# Shaping an antibody Fv against a Myxococcus ABM domain protein

Target, an ABM domain-containing protein from Myxococcus: MAVMVMVKLRSQSEYDAVARELVRRGVTSTALLSHVSAATDEGFLVVDIWPSRQAWEQFVSSKLEPCMKAVPGIARPEVRIFEAYNVGWPGRMAEAEEQPQAH

Starting Fv: VH: EVQLQQSGPELEKPGASVKISCKASGYKYDFFYINWVKQSNGKSLEWIGNIDFDDGDTSYNQKFKGRATLTVDKSSSTAYMQLKSLTSEDSAVYYCARSSFLLYEMRYWGQGTTLTVSS VL: DIQMTQSPASLSASVGETVTITCRASKNIFSSVAWYQQKQGKSPQLLVYNANLRAEGVPSRFSGSGSGTQFSLKINSLQPEDFGSYYCQHDSGNSYTFGGGTKLEIK

The two are predicted to dock like this:
């Protein structure tokens, strides 16, 4: 079951430092389905779609935590995880038919 | 397999201090937190605080700030909780429990340490 | 500062019955809830995290549900080993709040 993972970092510079560490360690591909990041009023928000909670946990333990802990002064980020209700792409009308009215 | 082994039962007098240990083993990476949880009257659970096993960074429940001190000795893979100025209300079972930097749930627990404070 | 109100405080049921334990958060905590089981004389053990994900080795008769402020743990077809205490928890990483607990006893 796919999950949406939200990670809130303090700043873009924290995000960039983690990204550089991932590159330095040769982390080039994952099971990740989608990755979006943006500055917000409350910090720098990352929104990922993963094919399962287990896939995300495996990436976290083996790659992401080691990379983040290598960044000097990194703060423990806020993490929220949700089951994905719908994952869609522009122009895919068939998915609209998969949620018929309950009536 | 990750295991947490706590020190044995403690008997203390009011006004004393106590230091409880939690030895971690079976882990691959040291990017985890040791949380401390108080269980009163065999029922109520309260979070005391946690410590980053890697760098010693701490967070405390405000109720325990100033009385509880969390430390780590990485060379012995052991976390410690010191509780000072004991009263009879500190009589409880104390647990250590492990979470990680990004995975917040307390997935592994120690066996508990009983503290008795009596005059 | 999050309050977790768990109910009921105690519950009597027979083997084979289905029970539901509830937990209410004082504000929206999304899915940041874990459930723990504590058998008599033992330490707590993780049952459910992220509101509805079972920990490894947890039987499928345990199911968590809810989001926002209302959460439930359902135990279908109770077994003798299921009797004990259950706790919900809000887990934010740098702060944790437990519910008051539910003691599940044999009727």
């Amino acid at each position: 079951m796919a999950v949406m993972v939200m990670v809130k970092l303090r700043s873009q510079s924290e995000y960039d430092a983690v990204a550089r560490e991932l590159v330095r360690r040769g982390v080039t591909s994952t099971a990740l389905l989608s990755h979006v990041s943006a500055a917000t009023d409350e910090g720098f928000l990352v929104v990922d779609i993963w094919p399962s909670r287990q896939a995300w946990e495996q990436f976290v333990s083996s790659k992401l935590e080691p990379c983040m802990k290598a960044v000097p002064g990194i703060a423990r980020p806020e993490v929220r995880i949700f089951e994905a209700y719908n994952v869609g792409w522009p122009g895919r009308m068939a998915e609209a038919e998969e949620q018929p009215q309950a009536h | 397999e990750v295991q947490l082994q706590q020190s044995g039962p403690e008997l203390e007098k009011p006004g004393a201090s106590v230091k409880i240990s939690c030895k971690a083993s079976g882990y691959k990476y040291d990017f985890f937190y040791i949380n401390w949880v108080k269980q009163s009257n065999g029922k109520s659970l309260e979070w005391i605080g946690n410590i980053d096993f890697d760098d010693g960074d701490t967070s405390y429940n405000q109720k325990f700030k100033g009385r509880a001190t969390l430390t780590v000795d990485k060379s012995s893979s052991t976390a410690y909780m010191q509780l000072k100025s004991l009263t009879s209300e500190d009589s409880a079972v104390y647990y250590c429990a492990r979470s990680s930097f990004l995975l917040y749930e307390m997935r592994y627990w120690g066996q508990g340490t009983t503290l008795t404070v009596s005059s | 500062d999050i309050q977790m109100t768990q109910s009921p405080a105690s519950l009597s049921a027979s083997v084979g019955e289905t029970v539901t334990i509830t937990c209410r958060a004082s504000k929206n905590i999304f899915s940041s809830v874990a459930w723990y089981q504590q058998k008599q004389g033992k330490s707590p053990q993780l049952l459910v995290y992220n509101a509805n994900l079972r920990a490894e080795g947890v039987p499928s008769r345990f199911s968590g549900s809810g989001s926002g402020t209302q959460f439930s743990l359902k135990i279908n077809s109770l077994q003798p080993e299921d009797f004990g205490s259950y706790y919900c928890q809000h887990d934010s990483g740098n702060s944790y709040t437990f519910g008051g607990g539910t003691k599940l006893e044999i009727k």

The site on the target combines a helical face running from Arg53 to Lys69, a loop from Ile74 to Pro77, and a strand from Glu78 to Glu83. It offers charged side chains, hydrophobic patches and exposed backbone.

Binder residues are marked VH or VL, and unmarked residues belong to the target. Numbering is sequential along each chain and follows no antibody scheme. Each variant is compared with the baseline, the best design up to that point. All structures and binding effects are computed, not measured.

## VH CDR-H1 and the target loop

Q: What does VH Y33D do?

A: The predicted effect is positive. VH Tyr33 rests against target Arg76, whereas aspartate forms a salt bridge with it. Pairing the charge probably outweighs the contacts lost elsewhere, between VH Leu102 and Val79 and between VL Asn50 and the Ile81 backbone. This variant becomes the baseline.

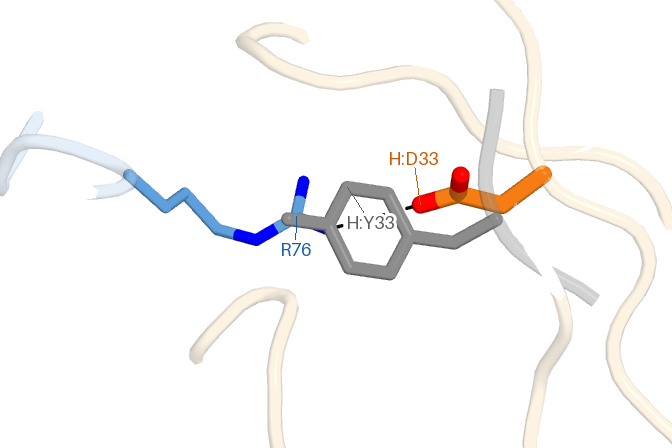
VH Y33D beside target Arg76, with the old side chain gray, the new one orange and the target blue. Here and below, any dashes link polar atoms that lie close in one sampled model; the text follows the consensus of the predictions, so the two can differ.

## The center of CDR-H3

Q: How does VH S100W + VH F101V fare?

A: It is computed to be highly unfavorable. In the baseline, VH Ser100 hydrogen-bonds to Glu65, and the VH Phe101 ring lies between the target's helix and loop, touching Met68, Lys69, Pro77 and their neighbors. The variant cannot be placed reliably on the target, so its contacts are unknown and neither mutation can be singled out.

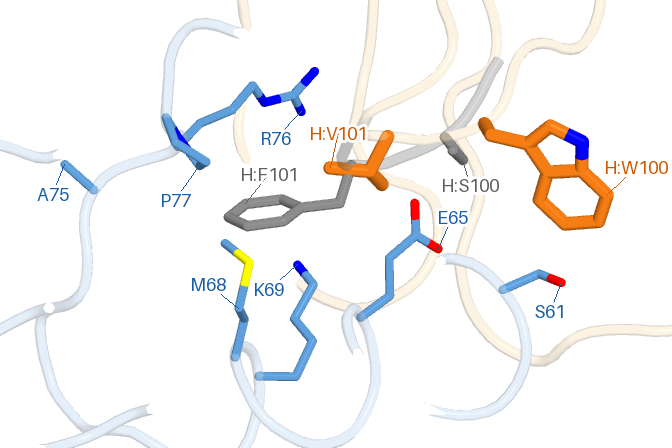
VH S100W + VH F101V with target Glu65, Met68, Lys69, Arg76 and Pro77.

Q: What happens with VH F101G + VL N94Q?

A: Predicted binding is far weaker. Glycine removes the VH Phe101 ring, while glutamine lengthens VL Asn94, a hydrogen-bond partner of Arg76. No dependable binding geometry emerges. Losing the ring is a plausible cause, though the pair does not isolate it.

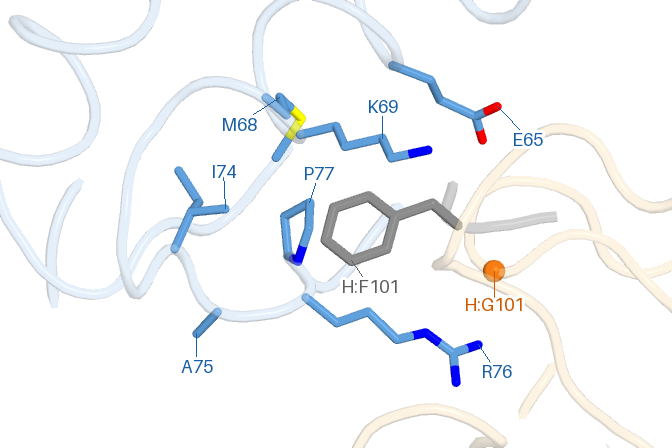
VH F101G with target Glu65, Met68, Lys69 and Ile74 through Pro77.

Q: And VH F101W + VH L102E?

A: The pair is predicted to destabilize the complex severely. VH Leu102 normally nestles among Val60, Leu64, Met68 and Pro77. Burying a carboxylate there should be costly, and tryptophan may be too large at VH 101, but the modelled arrangement is too uncertain to confirm either idea.

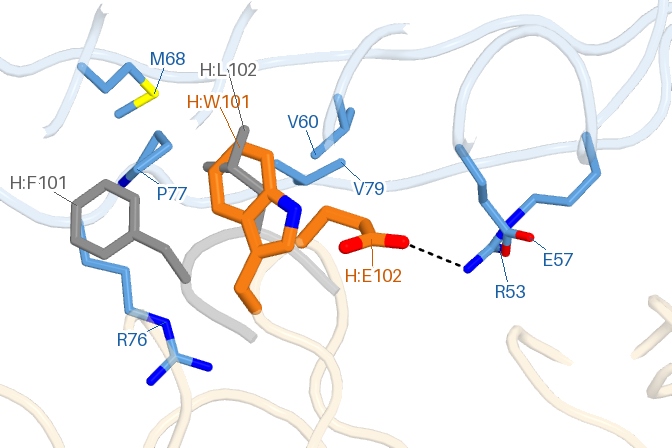
VH F101W + VH L102E with target Val60, Met68, Arg76, Pro77 and Val79.

Q: What is the effect of VH S100I alone?

A: The predicted effect is strongly negative. VH Ser100 bonds to Glu65 and also makes a backbone hydrogen bond with Arg76. With isoleucine, the Fv has no well-defined position on the target. Together with the tryptophan variant, this suggests a need for serine's small size, its hydroxyl, or both.

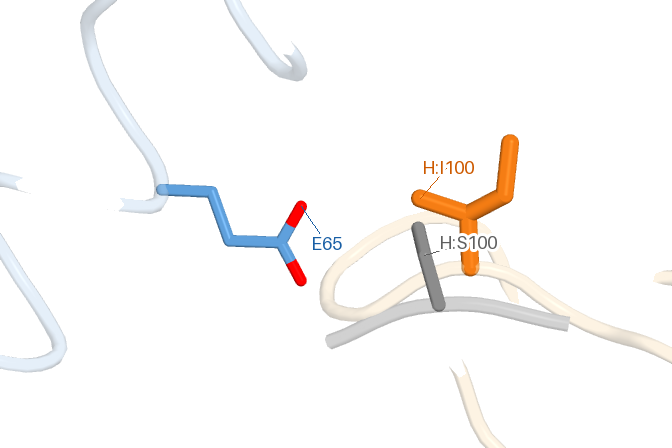
VH S100I beside target Glu65.

## Along the helical face

Q: What comes of VH F31Y + VH L103M?

A: Predicted binding is stronger, and both mutations join the baseline. VH Tyr31 touches Pro66 and Lys69 as phenylalanine does, and VH Met103 keeps leucine's contacts with Glu57 and Val60. The hydrogen bond from VL Asn50 to the Ile81 backbone returns, but contacts at the mutated positions do not explain the gain.

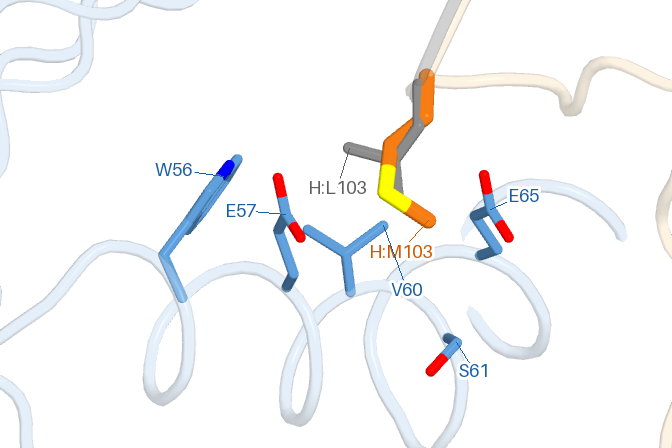
VH L103M with target Trp56, Glu57, Val60 and Ser61.

Q: How does VH Y29H compare?

A: It is predicted to be essentially neutral, so the baseline stays. In CDR-H1, VH Tyr29 leans on Ser61 and Ser62, while histidine hydrogen-bonds to the Ser61 backbone. The exchange appears roughly even.

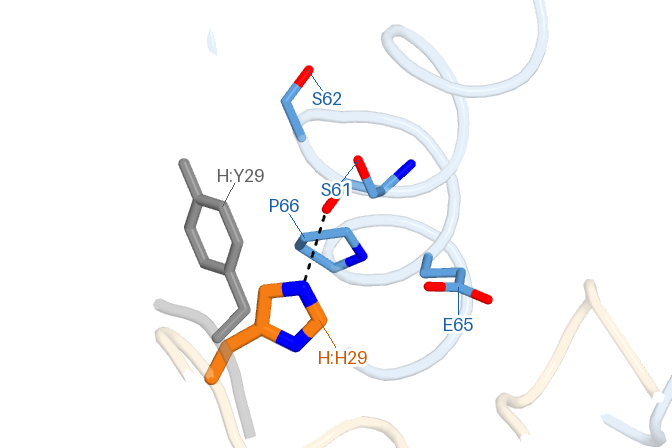
VH Y29H with target Ser61, Ser62, Glu65 and Pro66.

## Where VH and VL surround the target loop

Q: What about VH L102I + VL G93D?

A: This variant is predicted to be very harmful. VH Ile102 retains most of leucine's contacts but misses Val79, which leucine reaches in the current baseline. In CDR-L3, VL Gly93 has a backbone hydrogen bond with Arg76, whereas aspartate finds no lasting partner. VH Tyr104 also loses its bond to the Val79 backbone. Either mutation could be responsible, and an acid near Arg76 evidently does not guarantee a salt bridge.

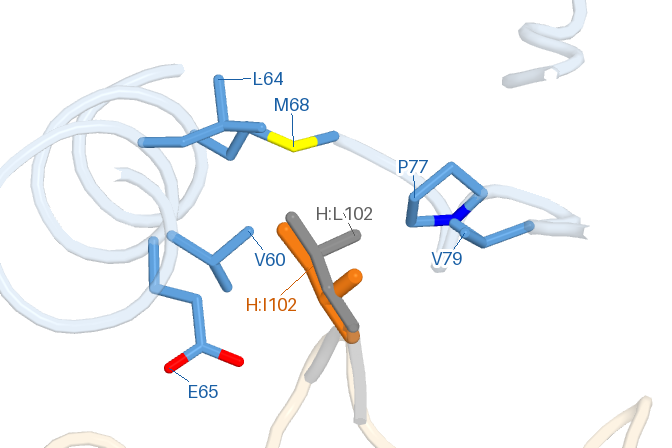
VH L102I with target Val60, Leu64, Met68, Pro77 and Val79.

Q: What does VH D33E + VH F101V do?

A: The computed result is strongly unfavorable. VH Glu33 preserves the salt bridge to Arg76, and VH Asp54 gains contact with Lys69. VH Val101 keeps the backbone hydrogen bonds with Glu65 and Arg76 but none of the ring's packing. That loss is the likelier cause, consistent with the other variants lacking VH Phe101.

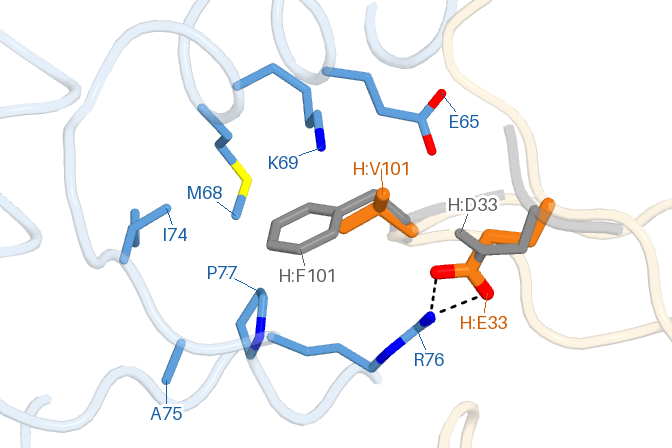
VH D33E + VH F101V with target Glu65, Met68, Lys69, Arg76 and Pro77.

Q: How does VH Y29F + VL N94F turn out?

A: Predicted binding is weaker. Without the hydroxyl, VH Phe29 no longer stays against Ser61 and Ser62. VL Phe94 lies against Arg76 but cannot reproduce asparagine's hydrogen bond to it. Losing either polar group may contribute.

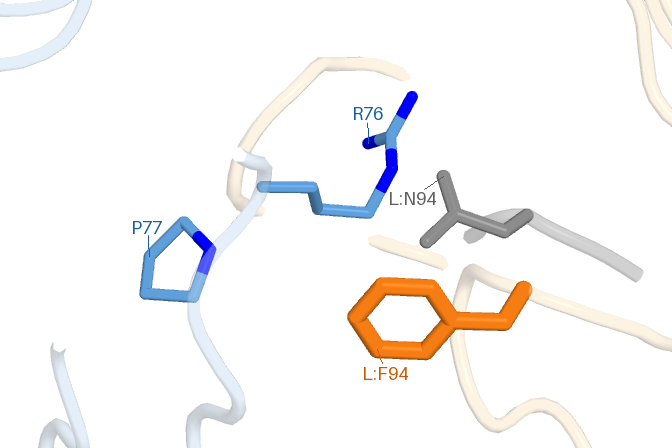
VL N94F beside target Arg76 and Pro77.

Q: What follows from VL R54L + VL G93V?

A: The predicted effect is negative. In CDR-L2, VL Leu54 keeps the backbone hydrogen bond with target Arg53. VL Val93 trades glycine's hydrogen bond with Arg76 for simple packing. Bonds from VH Ser100 and VL Asn94 to Arg76 also vanish, as does that from VH Tyr104 to Val79. As with aspartate, a side chain at VL 93 seems to disturb this network.

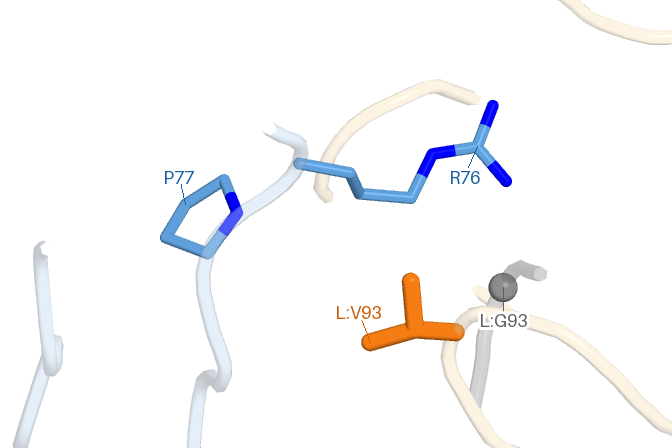
VL G93V beside target Arg76 and Pro77.

## The flanks of the site

Q: What is the result of VL S31N + VL Y49E?

A: The pair is predicted to stabilize the complex and is carried forward. In CDR-L1, VL Ser31 only grazes Phe82, while asparagine sits against it and hydrogen-bonds to the Ile81 backbone. In the framework, VL Glu49 exchanges tyrosine's hydrogen bond to Glu57 for a salt bridge with Arg53. Together, these gains apparently outweigh placing an acid near Glu57 and losing the contact between VH Phe101 and Ile74. A like-charge approach between VH Glu105 and Glu57 also disappears.

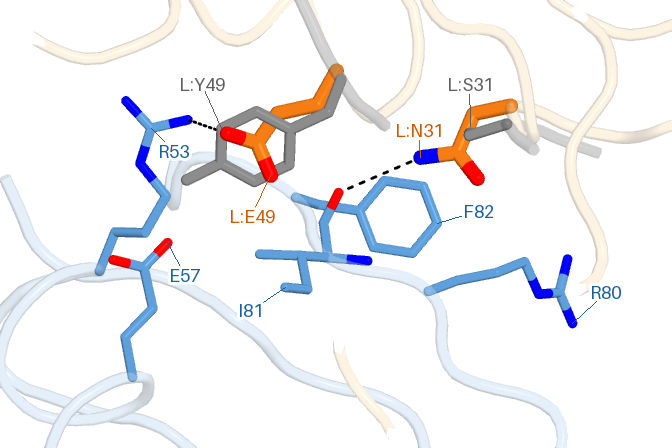
VL S31N + VL Y49E with target Arg53, Glu57, Ile81 and Phe82.

Q: And VH Y29A + VH Y31V?

A: The change is predicted to be harmless but offers no clear gain, and the baseline stands. VH Ala29 still touches Ser61 and VH Val31 still touches Lys69, while the tyrosines' contacts with Ser62 and Pro66 are lost. Large rings seem dispensable here.

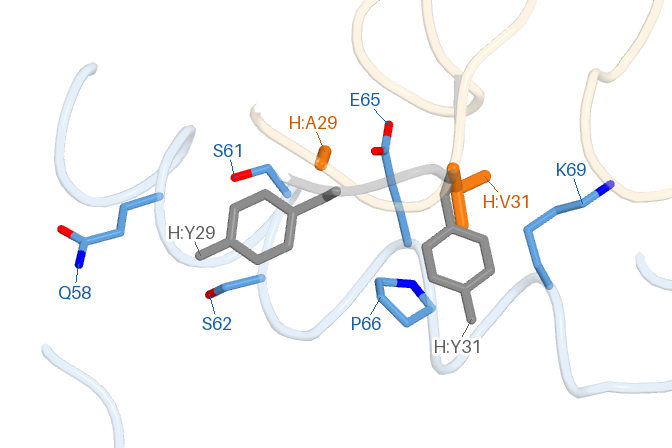
VH Y29A + VH Y31V with target Ser61, Ser62, Pro66 and Lys69.

## CDR-H3 and the target strand

Q: How does VH N50I + VH Y104D fare?

A: It is computed to be unfavorable. VH residue 50, in CDR-H2, only brushes Arg76 before and after. VH Tyr104 lies against Arg76 and Val79 and hydrogen-bonds to the backbone of Pro77 and Val79. Aspartate retains just a marginal contact with Arg76, although VH Phe101 regains Ile74. The mutations' contributions cannot be separated.

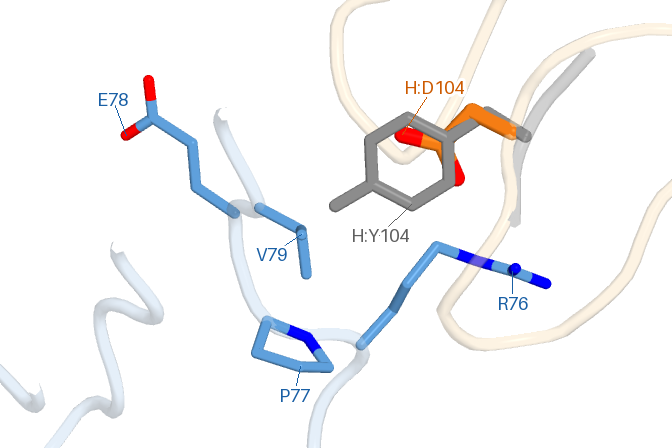
VH Y104D with target Arg76, Pro77, Glu78 and Val79.

Q: What does VH Y104V do alone?

A: Predicted binding is about unchanged, and the baseline keeps tyrosine. Valine also gives up the hydrogen bonds and scarcely reaches Arg76, so the contacts do not explain this tolerance. The preceding setback therefore probably reflects aspartate itself, perhaps its charge, or VH N50I, more than the missing tyrosine.

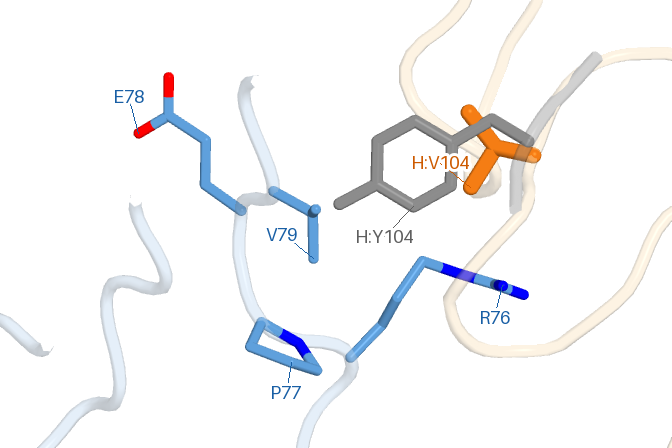
VH Y104V with target Arg76, Pro77, Glu78 and Val79.

## The whole interface

The best design carries VH Y33D + VH F31Y + VH L103M + VL S31N + VL Y49E, and its predicted binding is far stronger than that of the starting Fv.

Final Fv: VH: EVQLQQSGPELEKPGASVKISCKASGYKYDYFDINWVKQSNGKSLEWIGNIDFDDGDTSYNQKFKGRATLTVDKSSSTAYMQLKSLTSEDSAVYYCARSSFLMYEMRYWGQGTTLTVSS VL: DIQMTQSPASLSASVGETVTITCRASKNIFNSVAWYQQKQGKSPQLLVENANLRAEGVPSRFSGSGSGTQFSLKINSLQPEDFGSYYCQHDSGNSYTFGGGTKLEIK

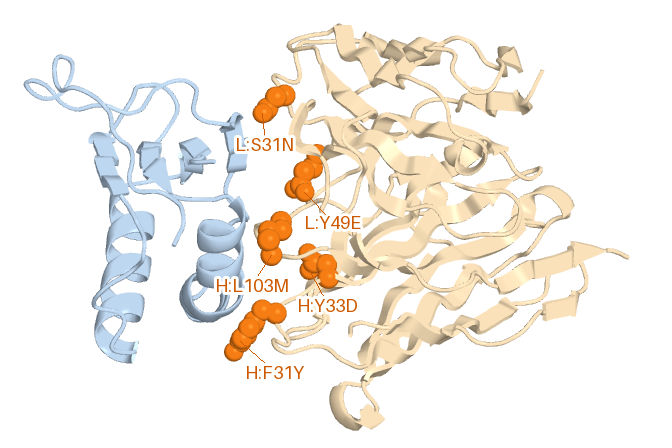
The final complex, with the target pale blue, the binder pale orange and the side chains that differ from the start as orange spheres.

The predictions favor a CDR-H3 core with a small, polar VH Ser100 beside Glu65, VH Phe101 between helix and loop, and VH Leu102 in the hydrophobic patch. Every variant altering this core is computed to be much worse, although only VH 100 is mutated alone.

Around the core, they favor acids facing the target's basic residues: VH Asp33 at Arg76, the unvaried VH Asp52 and VH Asp55 at Lys69, and VL Glu49 at Arg53, the last introduced together with VL Asn31, which bonds to the strand backbone. VH 29, 31 and 104 appear to tolerate smaller uncharged side chains.

The predictions argue against bulk at VH 100, replacing VH Phe101 and burying charge at VH 102. More tentatively, they disfavor an acid at VH 104, a side chain at VL 93, and giving up the hydrogen bond between VL Asn94 and target Arg76.